# Supplementary Note: Sequential Mutations in a Minibinder Against the Bgl Operon Antiterminator

The target is the beta-glucoside bgl operon antiterminator from Enterobacterales; the sequence shown may be one domain of it.

Target sequence: MAQTMQSVKMLKDIFNLVQYHFKQQIDTDSINYSRFLVHMQFFLQRLQEGELDGARDSFLLVQVIKAYPDAYRCALLIRDYVKAQLDITLGGNELLWLTVHLVRIAGLDA

Starting binder design: SKELMRLFDDLDDIEEEFLAAVEENGDIEATAEILKELFRELAENHKHLFPDKSVDEIFNAAFEFFVSQLTNQRIRRALLESYNQ

The two are predicted to dock like this:
């Protein structure tokens, strides 16, 4: 897999955004971070290749927003960043998996 | 809400098992049929989280989400074709 300087920069910016939002150091040696990083990496590549299939709202997202509104707010910040960098708007399923990963790496489900 | 996150943990476990089985067997369609049974069980086990939703509705939402976050596009497309039959 080829990774551009733009993709590396975006991953670093997103990571810094997340750490700033939760006001904590994220454990970059954790399985949760490793899964988040891999999924984000492939997600960004897929977006740049134009293969986004944004699903509409689901009741799973509604329940996750109710349970973890702060993680969802961070997912929205990532959405805004991706819109600014790539002019792509993330849909409900992207926001759902972002929020779930953010809950895990921020330790909100402990 | 720890219970809600357990649903997503179960999805990750299913993904791990599915990808390993596809790598071992190479038969995405056969593995997809087994996967449908796993998603039925997942929906039944977590039904209490969504009292206004049927088991079928939970199955479909979880499966759609699972497919949407798969990182391998060939597997994702093959799975979608199998599911829509």
């Amino acid at each position: 897999m080829a990774q551009t300087m733009q993709s590396v920069k975006m991953l670093k910016d997103i990571f810094n955004l997340v750490q700033y939002h939760f006001k904590q150091q994220i454990d970059t040696d954790s399985i949760n971070y490793s899964r988040f990083l891999v999924h984000m990496q492939f997600f960004l590549q897929r977006l740049q290749e134009g293969e986004l299939d944004g699903a509409r709202d689901s009741f799973l997202l509604v329940q996750v927003i109710k349970a973890y509104p702060d993680a969802y707010r961070c997912a929205l910040l990532i959405r805004d960043y991706v819109k600014a960098q790539l002019d792509i708007t993330l849909g409900g399923n992207e926001l759902l998996w972002l929020t779930v990963h953010l809950v895990r790496i921020a330790g909100l489900d402990a | 809400s720890k219970e809600l996150m357990r649903l997503f943990d179960d999805l990750d476990d299913i993904e791990e098992e599915f990808l390993a089985a596809v790598e071992e067997n190479g038969d995405i369609e056969a593995t997809a049929e087994i996967l449908k049974e796993l998603f039925r069980e997942l929906a039944e086990n977590h039904k209490h989280l969504f009292p206004d939703k049927s088991v079928d509705e939970i199955f479909n939402a979880a499966f759609e989400f699972f497919v949407s976050q798969l990182t391998n596009q060939r597997i994702r497309r093959a799975l979608l074709e199998s599911y829509n039959q």

All structures and all effects on binding described here are computed, taken from a structure prediction model's assessment of the interface, and none is measured.

## Phe65 to Trp, Gln73 to His

Both mutations are on the binder. Phe65, in helix 3, lies against target Leu96 and Trp97; Gln73, in helix 4, rests on target Arg46. Compared with the starting design, the pair is predicted to be harmful, so the start remains the best design so far. Trp65 keeps its contacts and adds Val100, but His73 makes only slight contact with the target, and nearby Ser68 and Thr71 lose contacts with Asn93 and His39. The larger Trp ring may disturb its surroundings, though the two mutations cannot be separated.

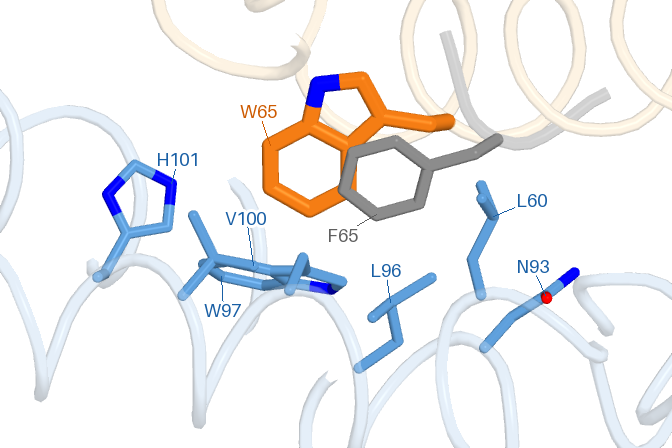
Binder Phe65 to Trp near target Leu96, Trp97 and Val100, with the old side chain in gray, the new one in orange and the target's residues in blue. Only one of the repeated predictions is pictured each time, with dashes for its possible hydrogen bonds; a bond that most other predictions lack is treated as absent in the text.

## Ser68 to Thr, Gln69 to Met, Leu70 to Ile

These neighbours sit at the end of helix 3 and in the loop after it. The backbone of Ser68 hydrogen-bonds to target Arg46 and its side chain meets Asn93; the backbone of Gln69 bonds to His39 while its side chain covers Trp97; Leu70 has little contact. The variant is predicted to be harmless, with no clear gain, and is not carried forward. Thr68 adds a hydrogen bond to Asp53, and Met69 keeps Trp97 but loses the bond to His39. These changes may offset each other.

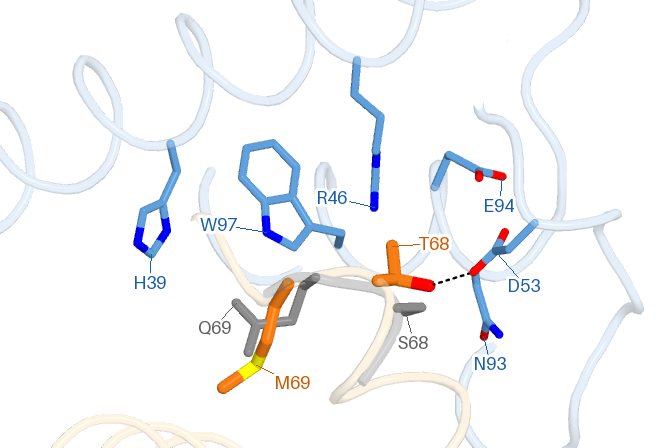
Binder Ser68 to Thr and Gln69 to Met, beside target Arg46, Asp53, Asn93 and Trp97.

## Ala61 to Val, Arg76 to Asn

Ala61, in helix 3, touches target Phe59 and Leu60. Arg76, in helix 4, forms a salt bridge with Asp53 but also sits near the like charge of Arg46. Together the mutations are predicted to be neutral, and the best design so far stays as it was. Val61 keeps both contacts and adds Ser58, while Asn76 has no steady contact. Losing Arg76 may cost little because an attraction and a repulsion disappear together.

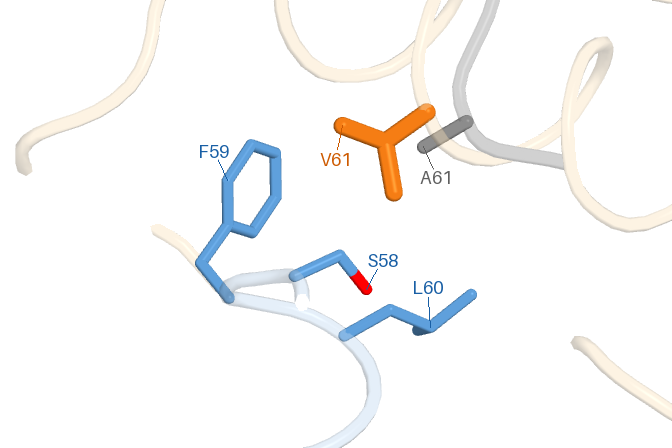
Binder Ala61 to Val against target Ser58, Phe59 and Leu60.

## Leu4 to Gln, Ala61 to Tyr

Leu4, in helix 1, contacts target Gln63 and Val64, and Ala61 again faces Phe59 and Leu60. This variant is predicted to be strongly harmful and is dropped. Gln4 forms a hydrogen bond to Gln63 but no longer covers Val64; Tyr61 keeps Phe59 and loses Leu60. A plausible reason is the loss of nonpolar contact at both positions, and the variant does not show which matters more.

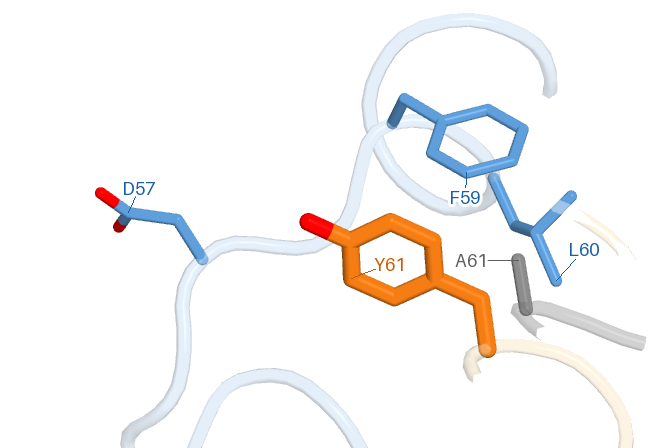
Binder Ala61 to Tyr beside target Phe59 and Leu60.

## Glu15 to Ala, Ala61 to Trp, Gln69 to Ser

Glu15, in helix 1, only grazes target His39. Ala61 contacts Phe59 and Leu60, and Gln69 covers Trp97 while its backbone bonds to His39. The combination is predicted to be strongly harmful, leaving the starting design in place. Trp61 actually gains contacts, including a hydrogen bond to Ser58, but Ser69 hardly reaches Trp97, and Ile58, Ser68 and Thr71 each lose a contact. The bulky Trp may push neighbours away, with the small Ser69 as a second possible cause.

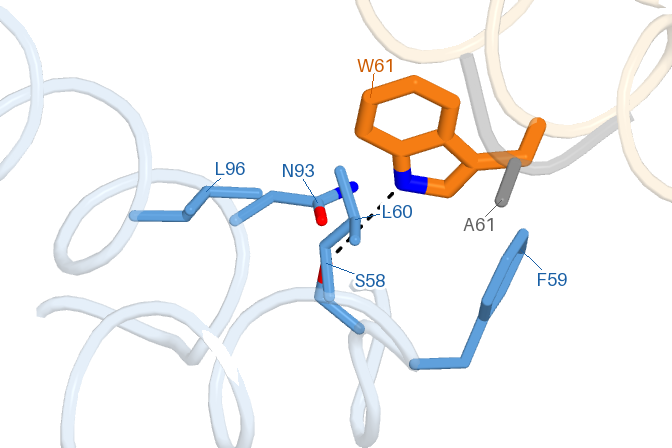
Binder Ala61 to Trp among target Ser58, Phe59, Leu60 and Leu96.

## Met5 to Phe, Arg76 to Asn

Met5, in helix 1, lies among target Tyr68, Val103, Arg104 and Asp109. Arg76 has the same mixed surroundings as before. The pair is predicted to be strongly harmful, and nothing is carried forward. Phe5 keeps every contact and adds Val100, so the contact list does not explain the result. Because Arg76 to Asn is neutral alongside Ala61 to Val, suspicion falls on Phe5; its rigid ring may fit less well than the flexible Met.

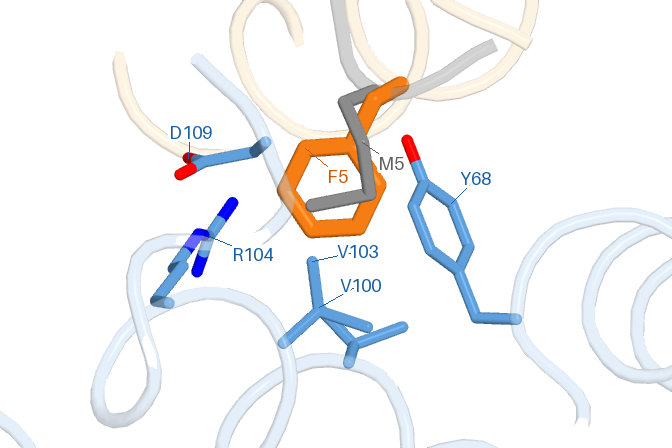
Binder Met5 to Phe amid target Tyr68, Val100, Val103, Arg104 and Asp109.

## Asp9 to Asn, Lys53 to Tyr, Leu70 to Val

Asp9, in helix 1, forms a salt bridge with target Arg104. Lys53, in a loop, lies along Phe59, and Leu70 has only slight contact with Arg46. The three mutations are predicted to be harmful together, so the best design so far is unchanged. Asn9 still hydrogen-bonds to Arg104 but has no charge to pair with it, which may weaken this contact. Tyr53 stays on Phe59 and Val70 changes little, yet neither can be ruled out.

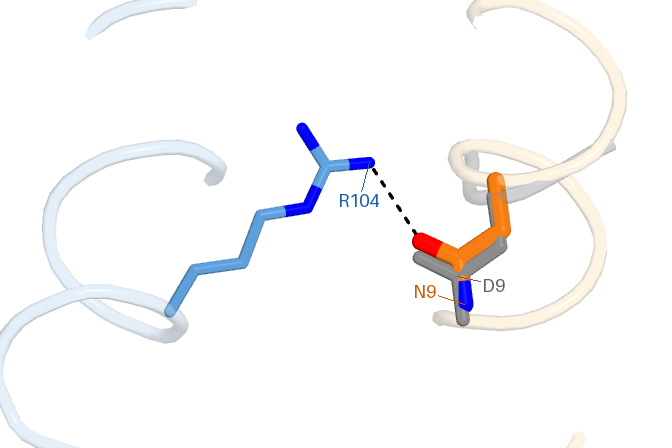
Binder Asp9 to Asn facing target Arg104.

## Leu4 to Phe, Ser68 to Thr, Arg76 to Tyr

Leu4 covers target Gln63 and Val64, Ser68 contacts Arg46 and Asn93, and Arg76 pairs with Asp53. This variant is predicted to be harmful, and the starting design is retained. Phe4 keeps both of Leu4's contacts, and Tyr76 gains Arg46 and Glu51. Elsewhere, however, Met5 loses Arg104, Ile58 loses Phe59 and Gln69 loses Trp97. The larger side chains may shift the binder slightly, but no single mutation can be blamed.

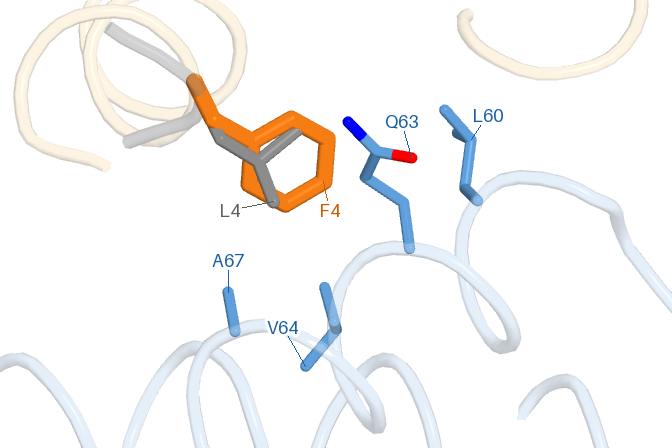
Binder Leu4 to Phe by target Gln63 and Val64.

## Ala61 to Arg, Phe65 to Tyr

Both positions are in helix 3: Ala61 faces target Phe59 and Leu60, and Phe65 faces Leu96 and Trp97. The swap is predicted to be harmless but no better, and it is not kept. Arg61 and Tyr65 preserve all of these contacts. Arg is long but flexible, which may let it lie along the surface where a rigid ring would not.

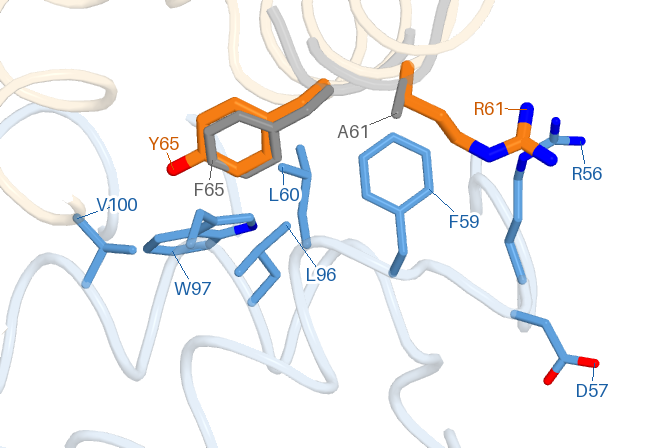
Binder Ala61 to Arg and Phe65 to Tyr near target Phe59, Leu60, Leu96 and Trp97.

## Phe8 to Val, Lys53 to Val, Gln73 to Ala

Phe8, in helix 1, fills the space between target Val64, Leu96 and Val100, and its backbone bonds to Arg104. Lys53 lies on Phe59 and Gln73 on Arg46. The outcome is predicted to be strongly harmful, so these mutations are discarded. Val8 reaches only Val100, Val53 keeps Phe59, and Ala73 has little contact left. The lost bulk at position 8 is a likely contributor, but the other two changes may add to it.

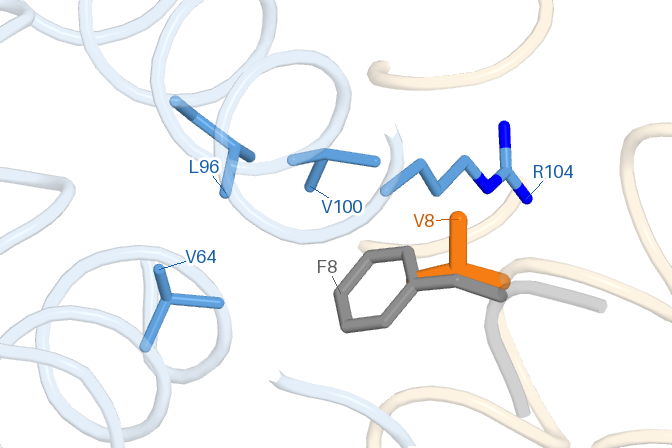
Binder Phe8 to Val next to target Val64, Leu96, Val100 and Arg104.

## Ser1 to Trp, Gln69 to His

The backbone of Ser1, in the leading loop, bonds to target Tyr68; Gln69 covers Trp97, with its backbone bonded to His39. The pair is predicted to be strongly harmful and goes no further. That happens despite new contacts: Trp1 reaches Lys66, Ala67 and Tyr68, and His69 reaches Arg46 and Asn93. Ser68 and Thr71 lose contacts nearby, but the contacts do not clearly explain so large an effect.

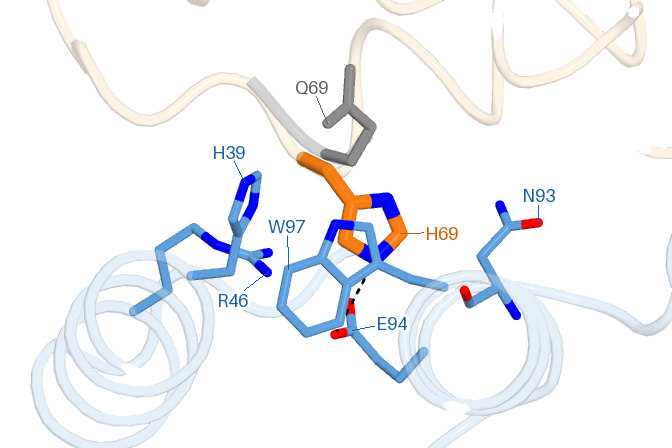
Binder Gln69 to His around target Arg46, Asn93 and Trp97.

## Lys2 to Leu, Glu57 to Asp, Ile58 to Leu

Lys2, at the start of helix 1, lies loosely near target Tyr68, Asp109 and Ala110. In helix 3, Glu57 scarcely meets Phe59, while Ile58 rests firmly on it. The variant is predicted to be neutral, and the starting design still stands. Leu2 settles on Asp109, and both Asp57 and Leu58 contact Phe59. Ile and Leu are similar in size and greasiness, which fits the small effect.

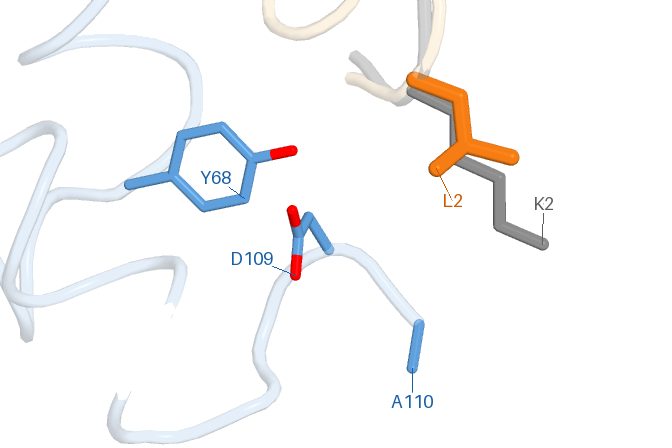
Binder Lys2 to Leu close to target Tyr68, Asp109 and Ala110.

## Glu64 to Ser, Thr71 to Asn

Glu64, in helix 3, has only slight contact with target Ala55 and Asn93. Thr71, in the loop before helix 4, touches His39 and Phe42. Together the mutations are predicted to be helpful, and both are carried forward into a new best design so far. Asn71 keeps Phe42, gives up His39 and gains a hydrogen bond to Arg46; Phe65 also gains Asn93. The new polar bond is a reasonable explanation, though the contribution of Ser64 is not isolated.

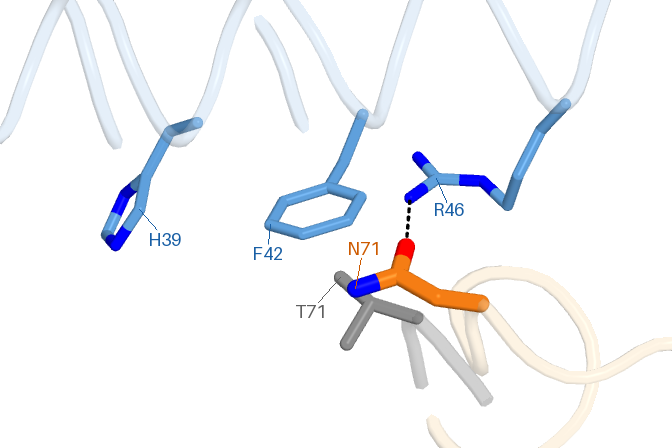
Binder Thr71 to Asn beside target His39, Phe42 and Arg46.

## Phe39 to Leu, Gln73 to Lys, Ser82 to Val

The comparison is now with the design carrying Ser64 and Asn71. Phe39, in helix 2, and Ser82, in helix 4, have no steady target contact, while Gln73 now touches target Glu51. This set is predicted to be helpful, and all three mutations join the best design so far. Lys73 stays on Glu51, where its positive charge may suit the negative one. Leu39 and Val82 still do not touch the target, so any effect of theirs would have to be indirect.

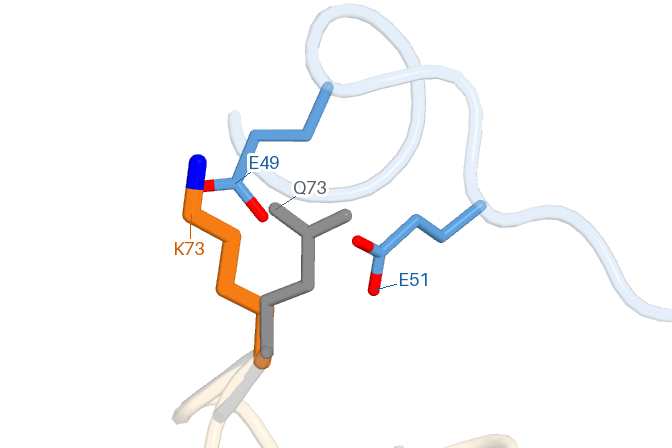
Binder Gln73 to Lys near target Glu49 and Glu51.

## Met5 to Asn, Asp12 to Arg

In the updated design, Met5 contacts target Tyr68, Val100, Val103, Arg104 and Asp109, and Asp12, also in helix 1, forms a salt bridge with Arg104. The pair is predicted to be strongly harmful and is rejected. Asn5 bonds to Tyr68 and keeps Asp109 but leaves the two valines, while Arg12 places a like charge near Arg104. Lost nonpolar contact and new repulsion could both contribute.

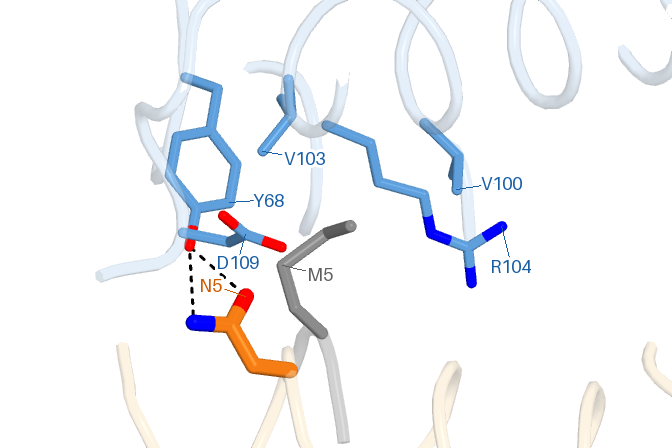
Binder Met5 to Asn within target Tyr68, Val100, Val103, Arg104 and Asp109.

## Leu4 to Val, Phe65 to Leu, Asn71 to His

Leu4 contacts target Gln63 and Val64, Phe65 contacts Asn93, Leu96 and Trp97, and Asn71 touches Phe42 and bonds to Arg46. The combination is predicted to be harmful, so the previous best remains. Leu65 keeps all its contacts, but the shorter Val4 loses Gln63 and His71 loses the bond to Arg46. Either loss may matter, and the variant does not tell them apart.

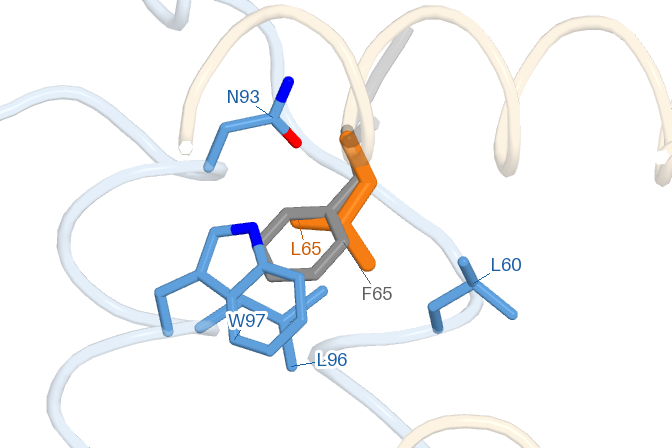
Binder Phe65 to Leu by target Asn93, Leu96 and Trp97.

## Phe65 to Ala, Leu70 to Met

Phe65 again covers target Asn93, Leu96 and Trp97, and Leu70 has slight contact with Arg46. The pair is predicted to be harmless, without improvement, and is not carried forward. Ala65 retains only Trp97, while Phe8 and Leu11 of the binder move onto that same residue. Their added contact may make up for the missing ring.

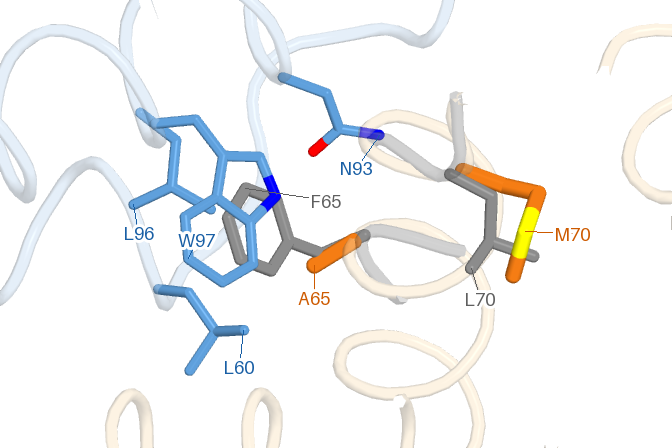
Binder Phe65 to Ala and Leu70 to Met around target Asn93, Leu96 and Trp97.

## The resulting design

The best design overall is the starting sequence with Phe39 to Leu, Glu64 to Ser, Thr71 to Asn, Gln73 to Lys and Ser82 to Val. It is predicted to bind better than the start, with a confidently modelled interface.

Final binder design: SKELMRLFDDLDDIEEEFLAAVEENGDIEATAEILKELLRELAENHKHLFPDKSVDEIFNAAFSFFVSQLNNKRIRRALLEVYNQ

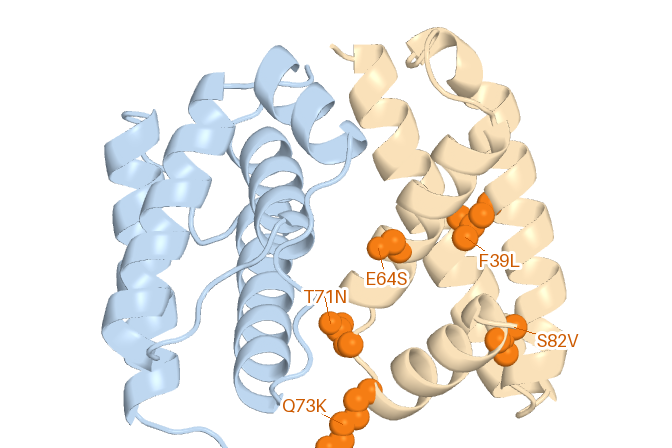
The whole final complex, with the target in pale blue, the binder in pale orange and the side chains that differ from the start as orange spheres.

## What this target wants from a binder

The predictions favor a nonpolar face on helix 1. Leu4, Met5 and Phe8 cover the target's Gln63, Val64, Val100 and Val103 region, and every variant that changes one of them is predicted to be harmful. Position 5 seems to want a flexible, nonpolar side chain, since both Phe and Asn accompany large losses. Position 8 probably needs bulk. All these mutations come with others, so the lessons are likely rather than proven.

Beside that face, target Arg104 favors negative charge: Asp9 and Asp12 both pair with it, and the variants that remove either charge do worse. At the other end, target Glu49 and Glu51 favor positive charge, supplied by Lys73, Arg76 and Arg77. Arg76 itself looked dispensable in the starting design, where Asn was tolerated.

On helix 3, position 61 accepts Ala, Val or Arg against Phe59 and Leu60, while Tyr and Trp appear only in strongly harmful variants. Position 65 is more forgiving than its contacts suggest: Tyr and even Ala are tolerated, whereas Trp and Leu appear in harmful combinations. Position 69 tolerates Met over Trp97, but Ser and His are doubtful. In the following loop, Asn71 is favored for its contact with Phe42 and its hydrogen bond to Arg46.

What to avoid, then, is polar replacement in the helix 1 face, positive charge near Arg104, and large aromatic rings where the fit is already close. More contacts alone are a poor guide, because several variants gain them and are still predicted to bind less well.